A tryptophan on a loop of the target, a cupin domain-containing protein from Halopelagius, marked one side of the binding site. Beside it lay a strand surface lined with leucines and serines, and a cluster of histidines and glutamates. The binder was a helical minibinder of 72 residues.

Target sequence: MLAPRFSSVVSAASRLIRVPPDRERTSYTTADYEDADSVGGGLCSLRDELDCESLGFSVLKADPGWVGKEHDHADEGHEEVYFLVEGEASLTVDGVEGTSTSNRISSGDGEEIRMEAGDAVRVSPDATRQSENGPFESTFVLAGAP

Starting binder: MSDEEKEEVEEILDEFLEEYRKNGLPPTEDNLAKYAYMGFGPGDNDKFRRALAFMKALLRRALRNAEEEDDQ

Predicted complex (target, then binder):
Amino acid sequence: MLAPRFSSVVSAASRLIRVPPDRERTSYTTADYEDADSVGGGLCSLRDELDCESLGFSVLKADPGWVGKEHDHADEGHEEVYFLVEGEASLTVDGVEGTSTSNRISSGDGEEIRMEAGDAVRVSPDATRQSENGPFESTFVLAGAP
Amino acid sequence: MSDEEKEEVEEILDEFLEEYRKNGLPPTEDNLAKYAYMGFGPGDNDKFRRALAFMKALLRRALRNAEEEDDQ
């Protein structure tokens, strides 16, 4: 609802139909990503379904060979975590030094991070990144904040 | 959408088409959505939905034009 505030237009008819106050929040919301509206055949924004205010959380099912847009989030300030639930993929991250807490995840030349199911990568907002799926269907979880 | 927003969104579509062409990948609407979502990320889903609707319309037009050019 992008209409201007109508406090000055609360009329006789509107006395019984109140514009709700700035949204009251329940203590919790539930969602099943399998039931949520898909934006594009395997993409679900749980931020919308869960009505999150400070947290993004999405599920993306990538076809073999899928490539995502190269991007950063410097303007928005989002820190993101890429978590691979299933499949094999890579994440290329430019312009920053990375660290690893796992002996299995190779830091390569510092540009390409190869991921298997169960792997996670945190990317700072100003780092340019690009995802690329491997030879099988993969499922990514994308979490970010603010 | 403003003219500036349209230009930004057109650039996203152009990048998608070139990348998918170079890699021999099918430039489907589903792939466009998932490709472009990465750039909008955890943020404003309303903005993404509007941009995606616009890009899908442009994609359909681009695919029709490519088919017509095969006759030339």

Every structure here was computed, and every verdict on binding came from a predicted rating of the interface, with nothing measured.

The starting design was the first baseline. Its first helix lay along the target loop containing W66, V67 and K69, its second reached across the strands, and its third sat by target V39 and D48.

## Candidate 1

Y20->W with Y37->T was predicted to be very harmful. The model could not place this binder reliably, so its new contacts were unknown. Binder Y20 had packed on target V67 and hydrogen-bonded to its backbone, while binder Y37 had covered target L43, S58 and L142. Tryptophan changes the bonding geometry and threonine has far less reach, so either could have mattered.

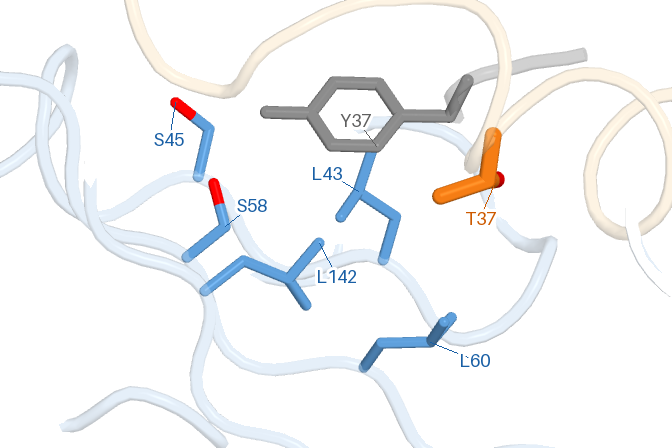
Y37->T near target L43, S58 and L142, with the old side chain gray, the new one orange and target residues blue. The close-ups each come from a single predicted structure, whose polar contacts are dashed; the text follows the consensus of the predictions, so the two can differ.

## Candidate 2

With K34->E and P42->S, the modelled interaction got much weaker. Binder K34 had lain on target L60 and W66 and bonded to the K61 backbone; glutamate kept L60 but turned toward target G41 and G42. Binder P42 had nestled among target G56, H78, E80 and G144, of which serine kept only G56. Both replacements plausibly removed useful nonpolar surface.

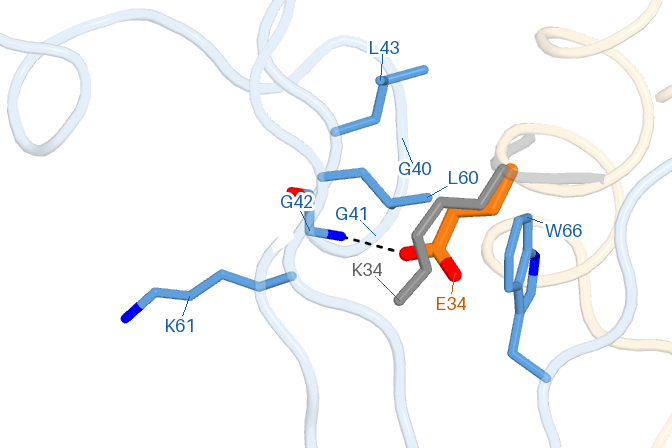
K34->E with target G41, G42, L60, K61 and W66.

## Candidate 3

E19->F and F48->L together weakened the modelled interaction sharply. Binder F19 still touched target V67 but could not hydrogen-bond to Q130, and binder Y20 lost its packing on V67. Binder F48 had covered target V39 and L43, whereas the smaller leucine only grazed V39.

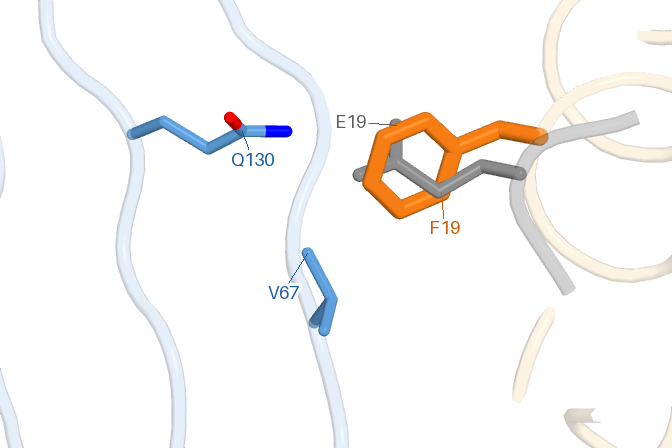
E19->F beside target V67 and Q130.

## Candidate 4

The pair D30->F and Y37->P was predicted to do severe harm, leaving no trustworthy binding mode. Binder D30 had rested against target G40 and G41, where a ring might be crowded. Proline at binder position 37 removed the aromatic side chain and probably also disturbed the second helix.

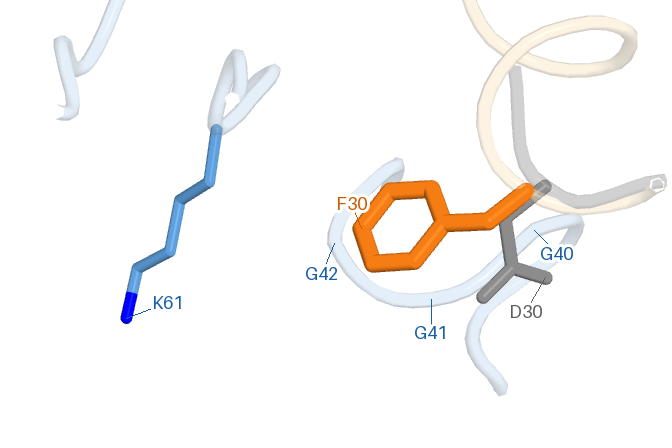
D30->F, laid onto the baseline pose, near target G40, G41, G42 and K61.

## Candidate 5

E15->R, N31->A and A33->E gave a much weaker modelled interaction. Binder E15's salt bridge to target K69 disappeared, and alanine gave up binder N31's faint contact with target D63 and W66. Binder E33 pressed on target V39 and L43, putting a charge against nonpolar side chains. That mismatch may have been costly, though it was not tested alone.

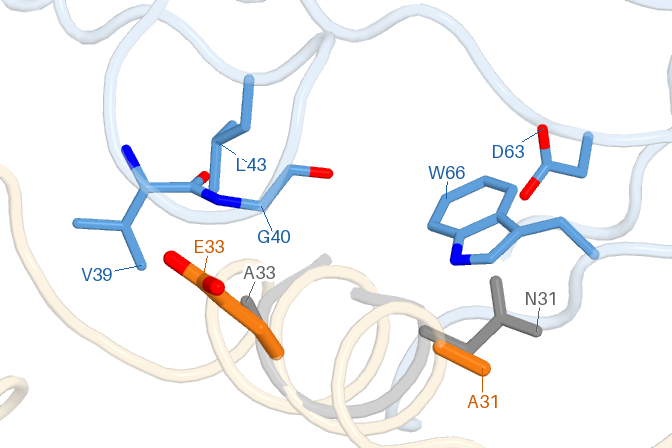
A33->E and N31->A with target V39, L43, D63 and W66.

## Candidate 6

E15->Q with Y20->L was predicted to be harmful. Neither new side chain held a steady contact, so the binder lost E15's salt bridge to target K69 and Y20's hold on target V67. The pose shifted, bringing binder F16 and E19 to K69 and binder N23 to V67, apparently without making up the loss.

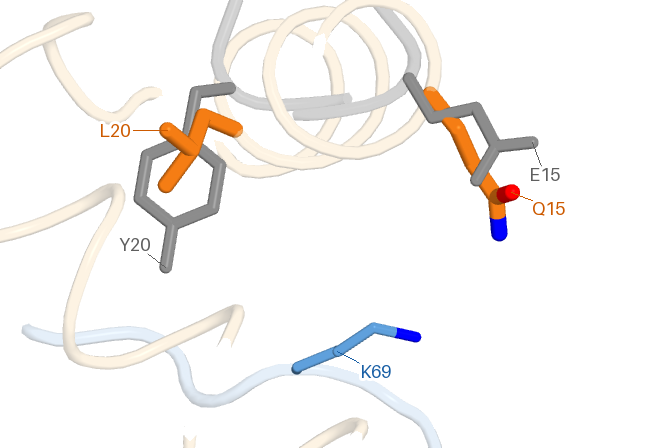
Y20->L and E15->Q near target K69, with the old binder laid onto the new pose.

## Candidate 7

The modelled interaction became far weaker with Y35->K and R49->N, and the binder's position was uncertain. Binder Y35 had packed on target G68 and K69, with a backbone-to-backbone hydrogen bond to K69. Lysine there would bring like charges together. Asparagine, meanwhile, could not repeat binder R49's salt bridge to target D48.

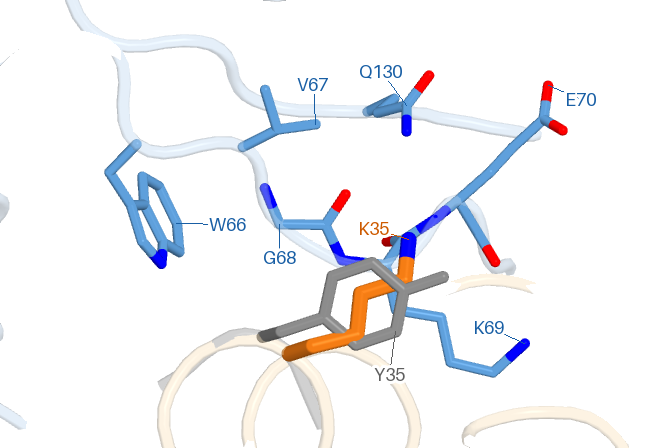
Y35->K, laid onto the baseline pose, beside target V67, G68 and K69.

## Candidate 8

E15->N, K34->P and N45->R were predicted to be strongly harmful as a set. Binder N15 no longer reached target K69. Binder P34 still touched target L60 and W66 but lacked lysine's bond to the K61 backbone. Binder R45 packed on target D48 without asparagine's hydrogen bonds to S45 and D48. Binder Y37 also left target S58 and L142, perhaps because proline distorted its helix.

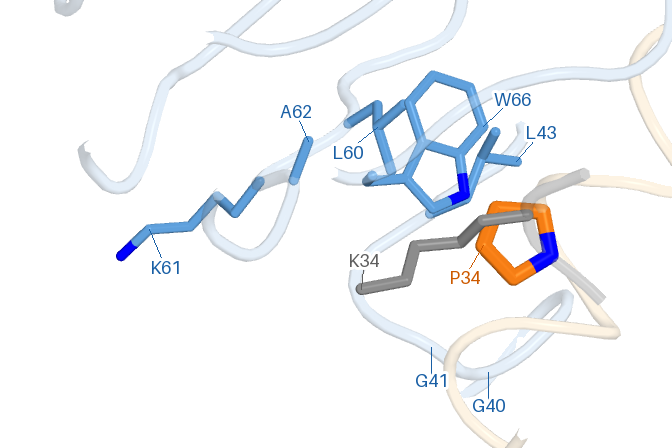
K34->P among target G41, L43, L60, K61 and W66.

## Candidate 9

Combining I12->D, Y37->L and G41->H weakened the modelled interaction greatly, and no dependable complex emerged. Binder I12 had packed on target K69, and leucine stood in for the ring that had covered target L43, S58 and L142. Binder G41 had lain just off target H73 and E80, possibly with little room for histidine.

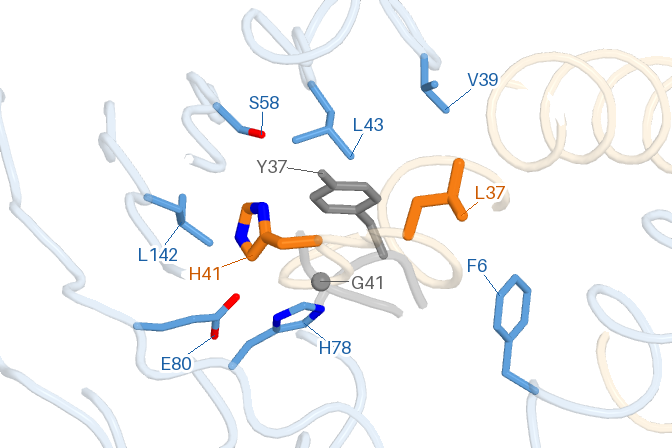
Y37->L and G41->H with target L43, S58, H78, E80 and L142.

## Candidate 10

L25->Q, D30->E and F40->M were predicted to be very harmful. Binder Q25 traded packing on target G65 for a hydrogen bond to the P64 backbone. Binder E30 kept target G41 but lost G40, and binder M40 brushed target H73 as phenylalanine had. Binder P42 lost its backbone bond to target R47, and binder F48 left target L43. These modest changes did not clearly explain so large a drop.

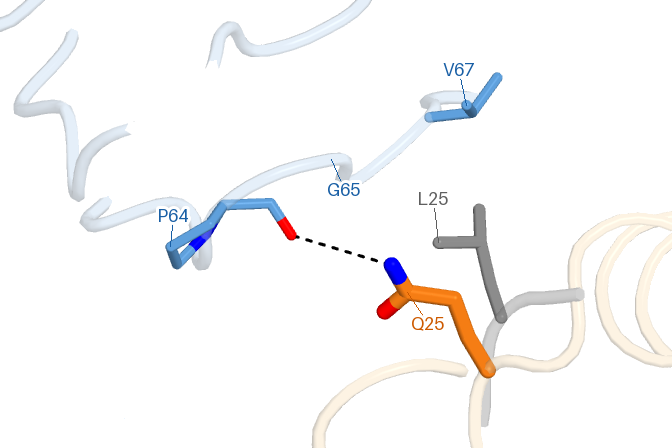
L25->Q beside target P64, G65 and V67.

## Candidate 11

With N23->Y and Y35->L, the modelled interaction got far weaker, and the binder found no reliable placement. Binder N23 had only skimmed target V67. Binder Y35 had lain over target G68 and K69, and a branched leucine may fit that exposed backbone less well than a flat ring.

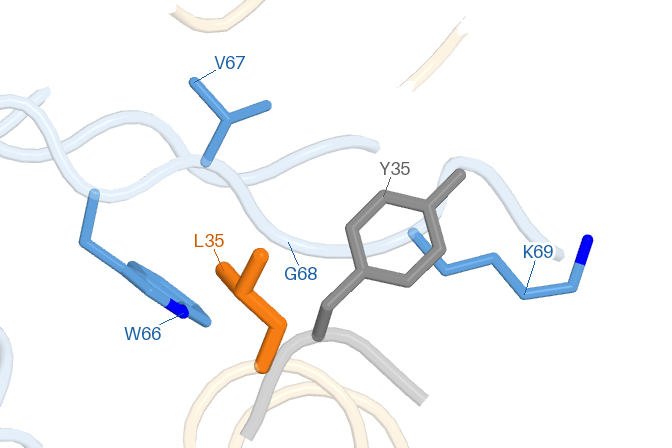
Y35->L, laid onto the baseline pose, with target W66, V67, G68 and K69.

## Candidate 12

Y35->A plus N45->W was predicted to be severely harmful, with the docking again unresolved. Alanine removed the ring from target G68 and K69, while tryptophan replaced a small side chain that had hydrogen-bonded to target S45 and D48. Every candidate lacking binder Y35 had failed this way, although each carried a second replacement.

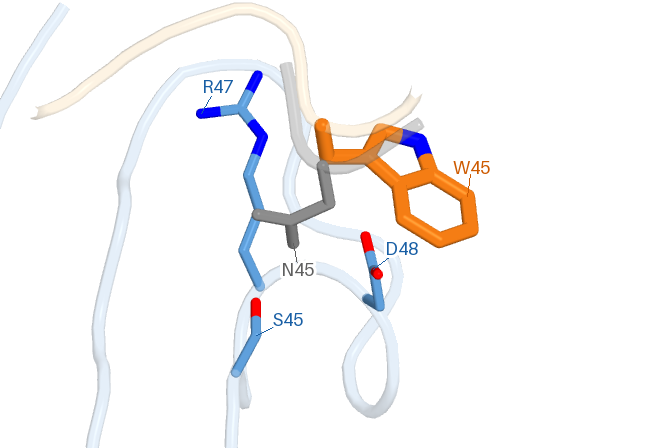
N45->W, laid onto the baseline pose, near target S45, R47 and D48.

## Candidate 13

G41->M and R49->K left the modelled interaction much weaker, with no credible pose. Lysine preserved the charge that binder R49 had presented to target D48, which cast more suspicion on binder position 41. Methionine there, like histidine earlier, may have crowded target H73 and E80 or denied the loop a conformation open to glycine.

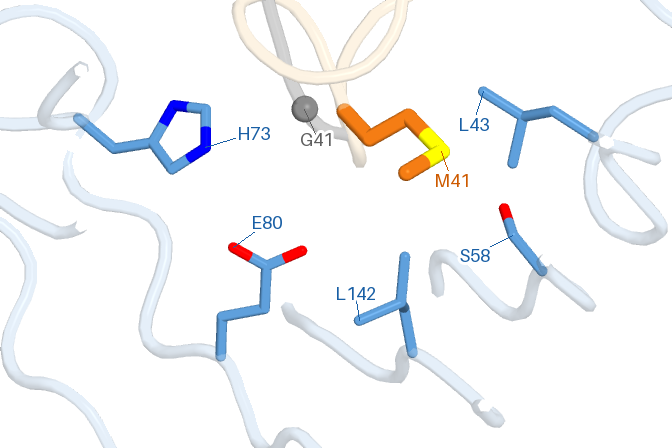
G41->M among target L43, S58, H73, E80 and L142.

## Candidate 14

For Y20->A with F48->M, the prediction was of serious harm. Binder A20 lost the packing and backbone bond at target V67. Binder M48, like leucine before it, left target L43 and scarcely reached V39. New contacts, including binder L25 on target W66, apparently could not substitute for the two rings.

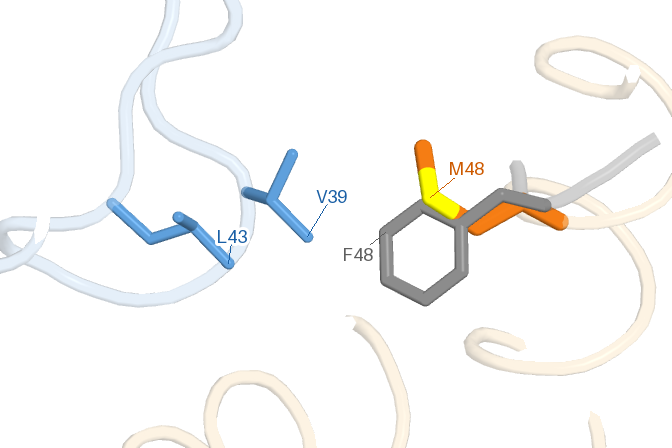
F48->M beside target V39 and L43.

## Candidate 15

N23->K with N45->W was predicted to be helpful. Binder K23 made only light contact with target V67 and E132. Binder W45 spread across target V39, L43, C44, S45 and D48, covering nonpolar surface that asparagine had not reached, and binder L52 took over from F48 on V39. That broader packing was the likelier source of the gain. It also pointed to Y35->A as the trouble in candidate 12. Both replacements entered the baseline.

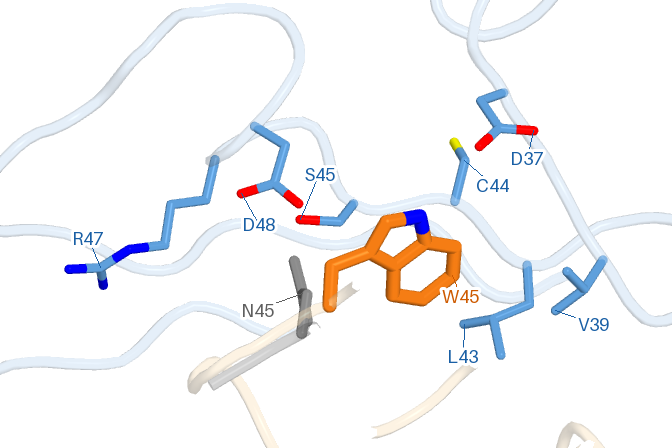
N45->W against target V39, L43, C44, S45 and D48.

## Candidate 16

With D30->N, Y37->F and G43->A, the modelled interaction got stronger than the new baseline's. Binder N30 stayed on target G40. Binder F37 kept its packing on target L43 and S58 while losing the S58 hydrogen bond and L142 contact, so the hydroxyl appeared dispensable. Binder A43 packed on target H78, where glycine had merely brushed R47, and binder P42 gained target F57, L142 and A143. A better-seated loop may explain the improvement. All three replacements were carried forward.

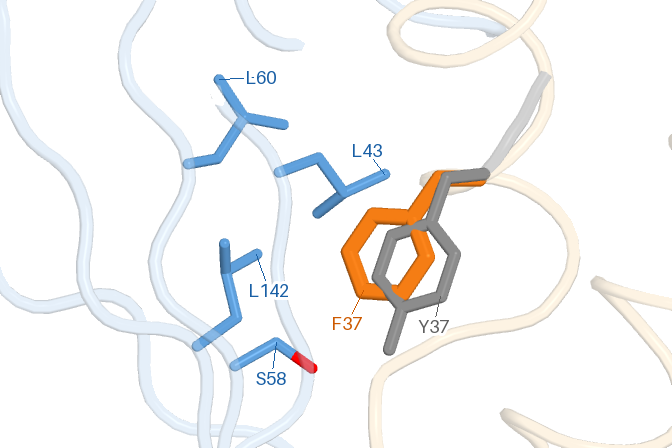
Y37->F with target L43, S58, L60 and L142.

## Candidate 17

V9->A, E15->S and K22->A were predicted to be harmless, though no improvement. Binder positions 9 and 22 had no steady target contact before or after. Serine gave up binder E15's salt bridge to target K69 at no evident cost, suggesting that earlier candidates losing it had suffered mainly from their other replacements. The baseline was kept.

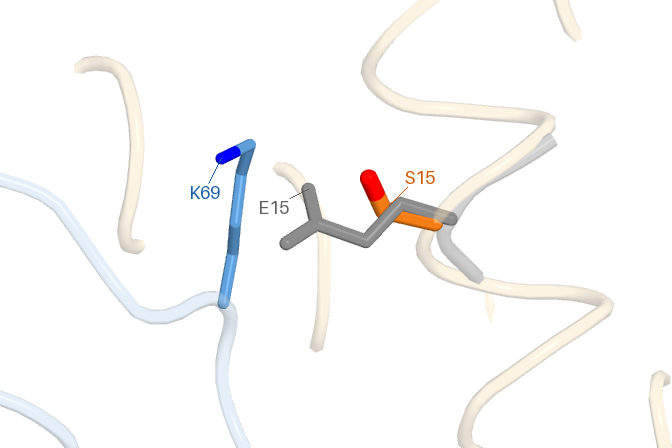
E15->S near target K69.

## Candidate 18

E19->V, K22->A and L52->I left the modelled interaction essentially unchanged. Binder V19 lost the hydrogen bond to target Q130 and just grazed V67, binder A22 stayed clear of the target, and binder I52 had only a light touch on target V39, where leucine had packed. These contacts seemed peripheral, and the baseline stood.

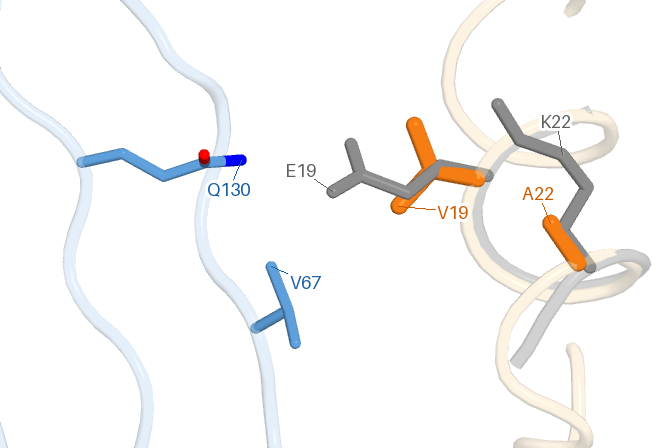
E19->V and K22->A near target V67 and Q130.

## The final design

Candidate 16 was the best overall, carrying N23->K, D30->N, Y37->F, G43->A and N45->W. It was predicted to bind far better than the start, with a confidently modelled interface.

Final binder: MSDEEKEEVEEILDEFLEEYRKKGLPPTENNLAKYAFMGFGPADWDKFRRALAFMKALLRRALRNAEEEDDQ

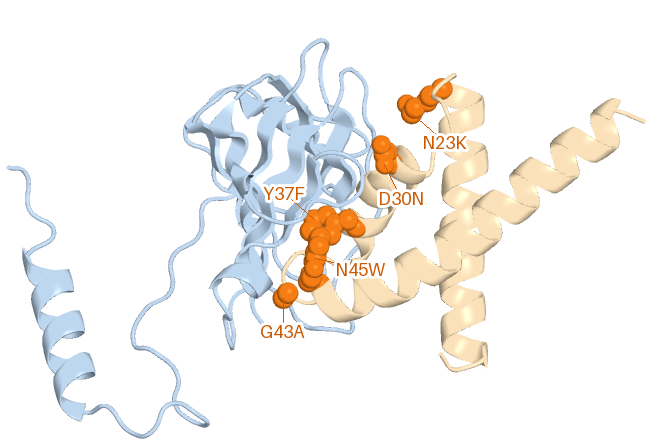
The final complex, with the target pale blue, the binder pale orange and side chains that differ from the start as orange spheres.

## What the target wants

The predictions favored aromatic coverage across the site, though replacements always came in groups and single positions were judged by inference. On the target's W66 to K69 loop, they favored binder Y20 for packing and bonding at V67, and binder Y35 over G68 and K69. Binder K34 lay across target L60 and W66 while bonding to backbone, and binder M38, never varied, packed on target W66, Y82 and L142.

On the strands, binder position 37 appeared to need a ring against target L43 and S58, with phenylalanine sufficient. Binder W45 and F48 suited the nonpolar patch around target L43. The binder's connecting loop did best with G41, P42 and a small A43 against target H78.

Peripheral polar contacts seemed more negotiable, since binder E15 and E19 could each be replaced without predicted loss. Binder K23 formed a salt bridge to target E132 in the final model, while binder D44 and D46 remained near the like-charged target E76 and D48, with untested effect.

The predictions argued against removing the binder's rings at positions 20, 35, 37 and 48, adding bulk at 41, putting proline in the second helix, or setting a charge against target V39 and L43.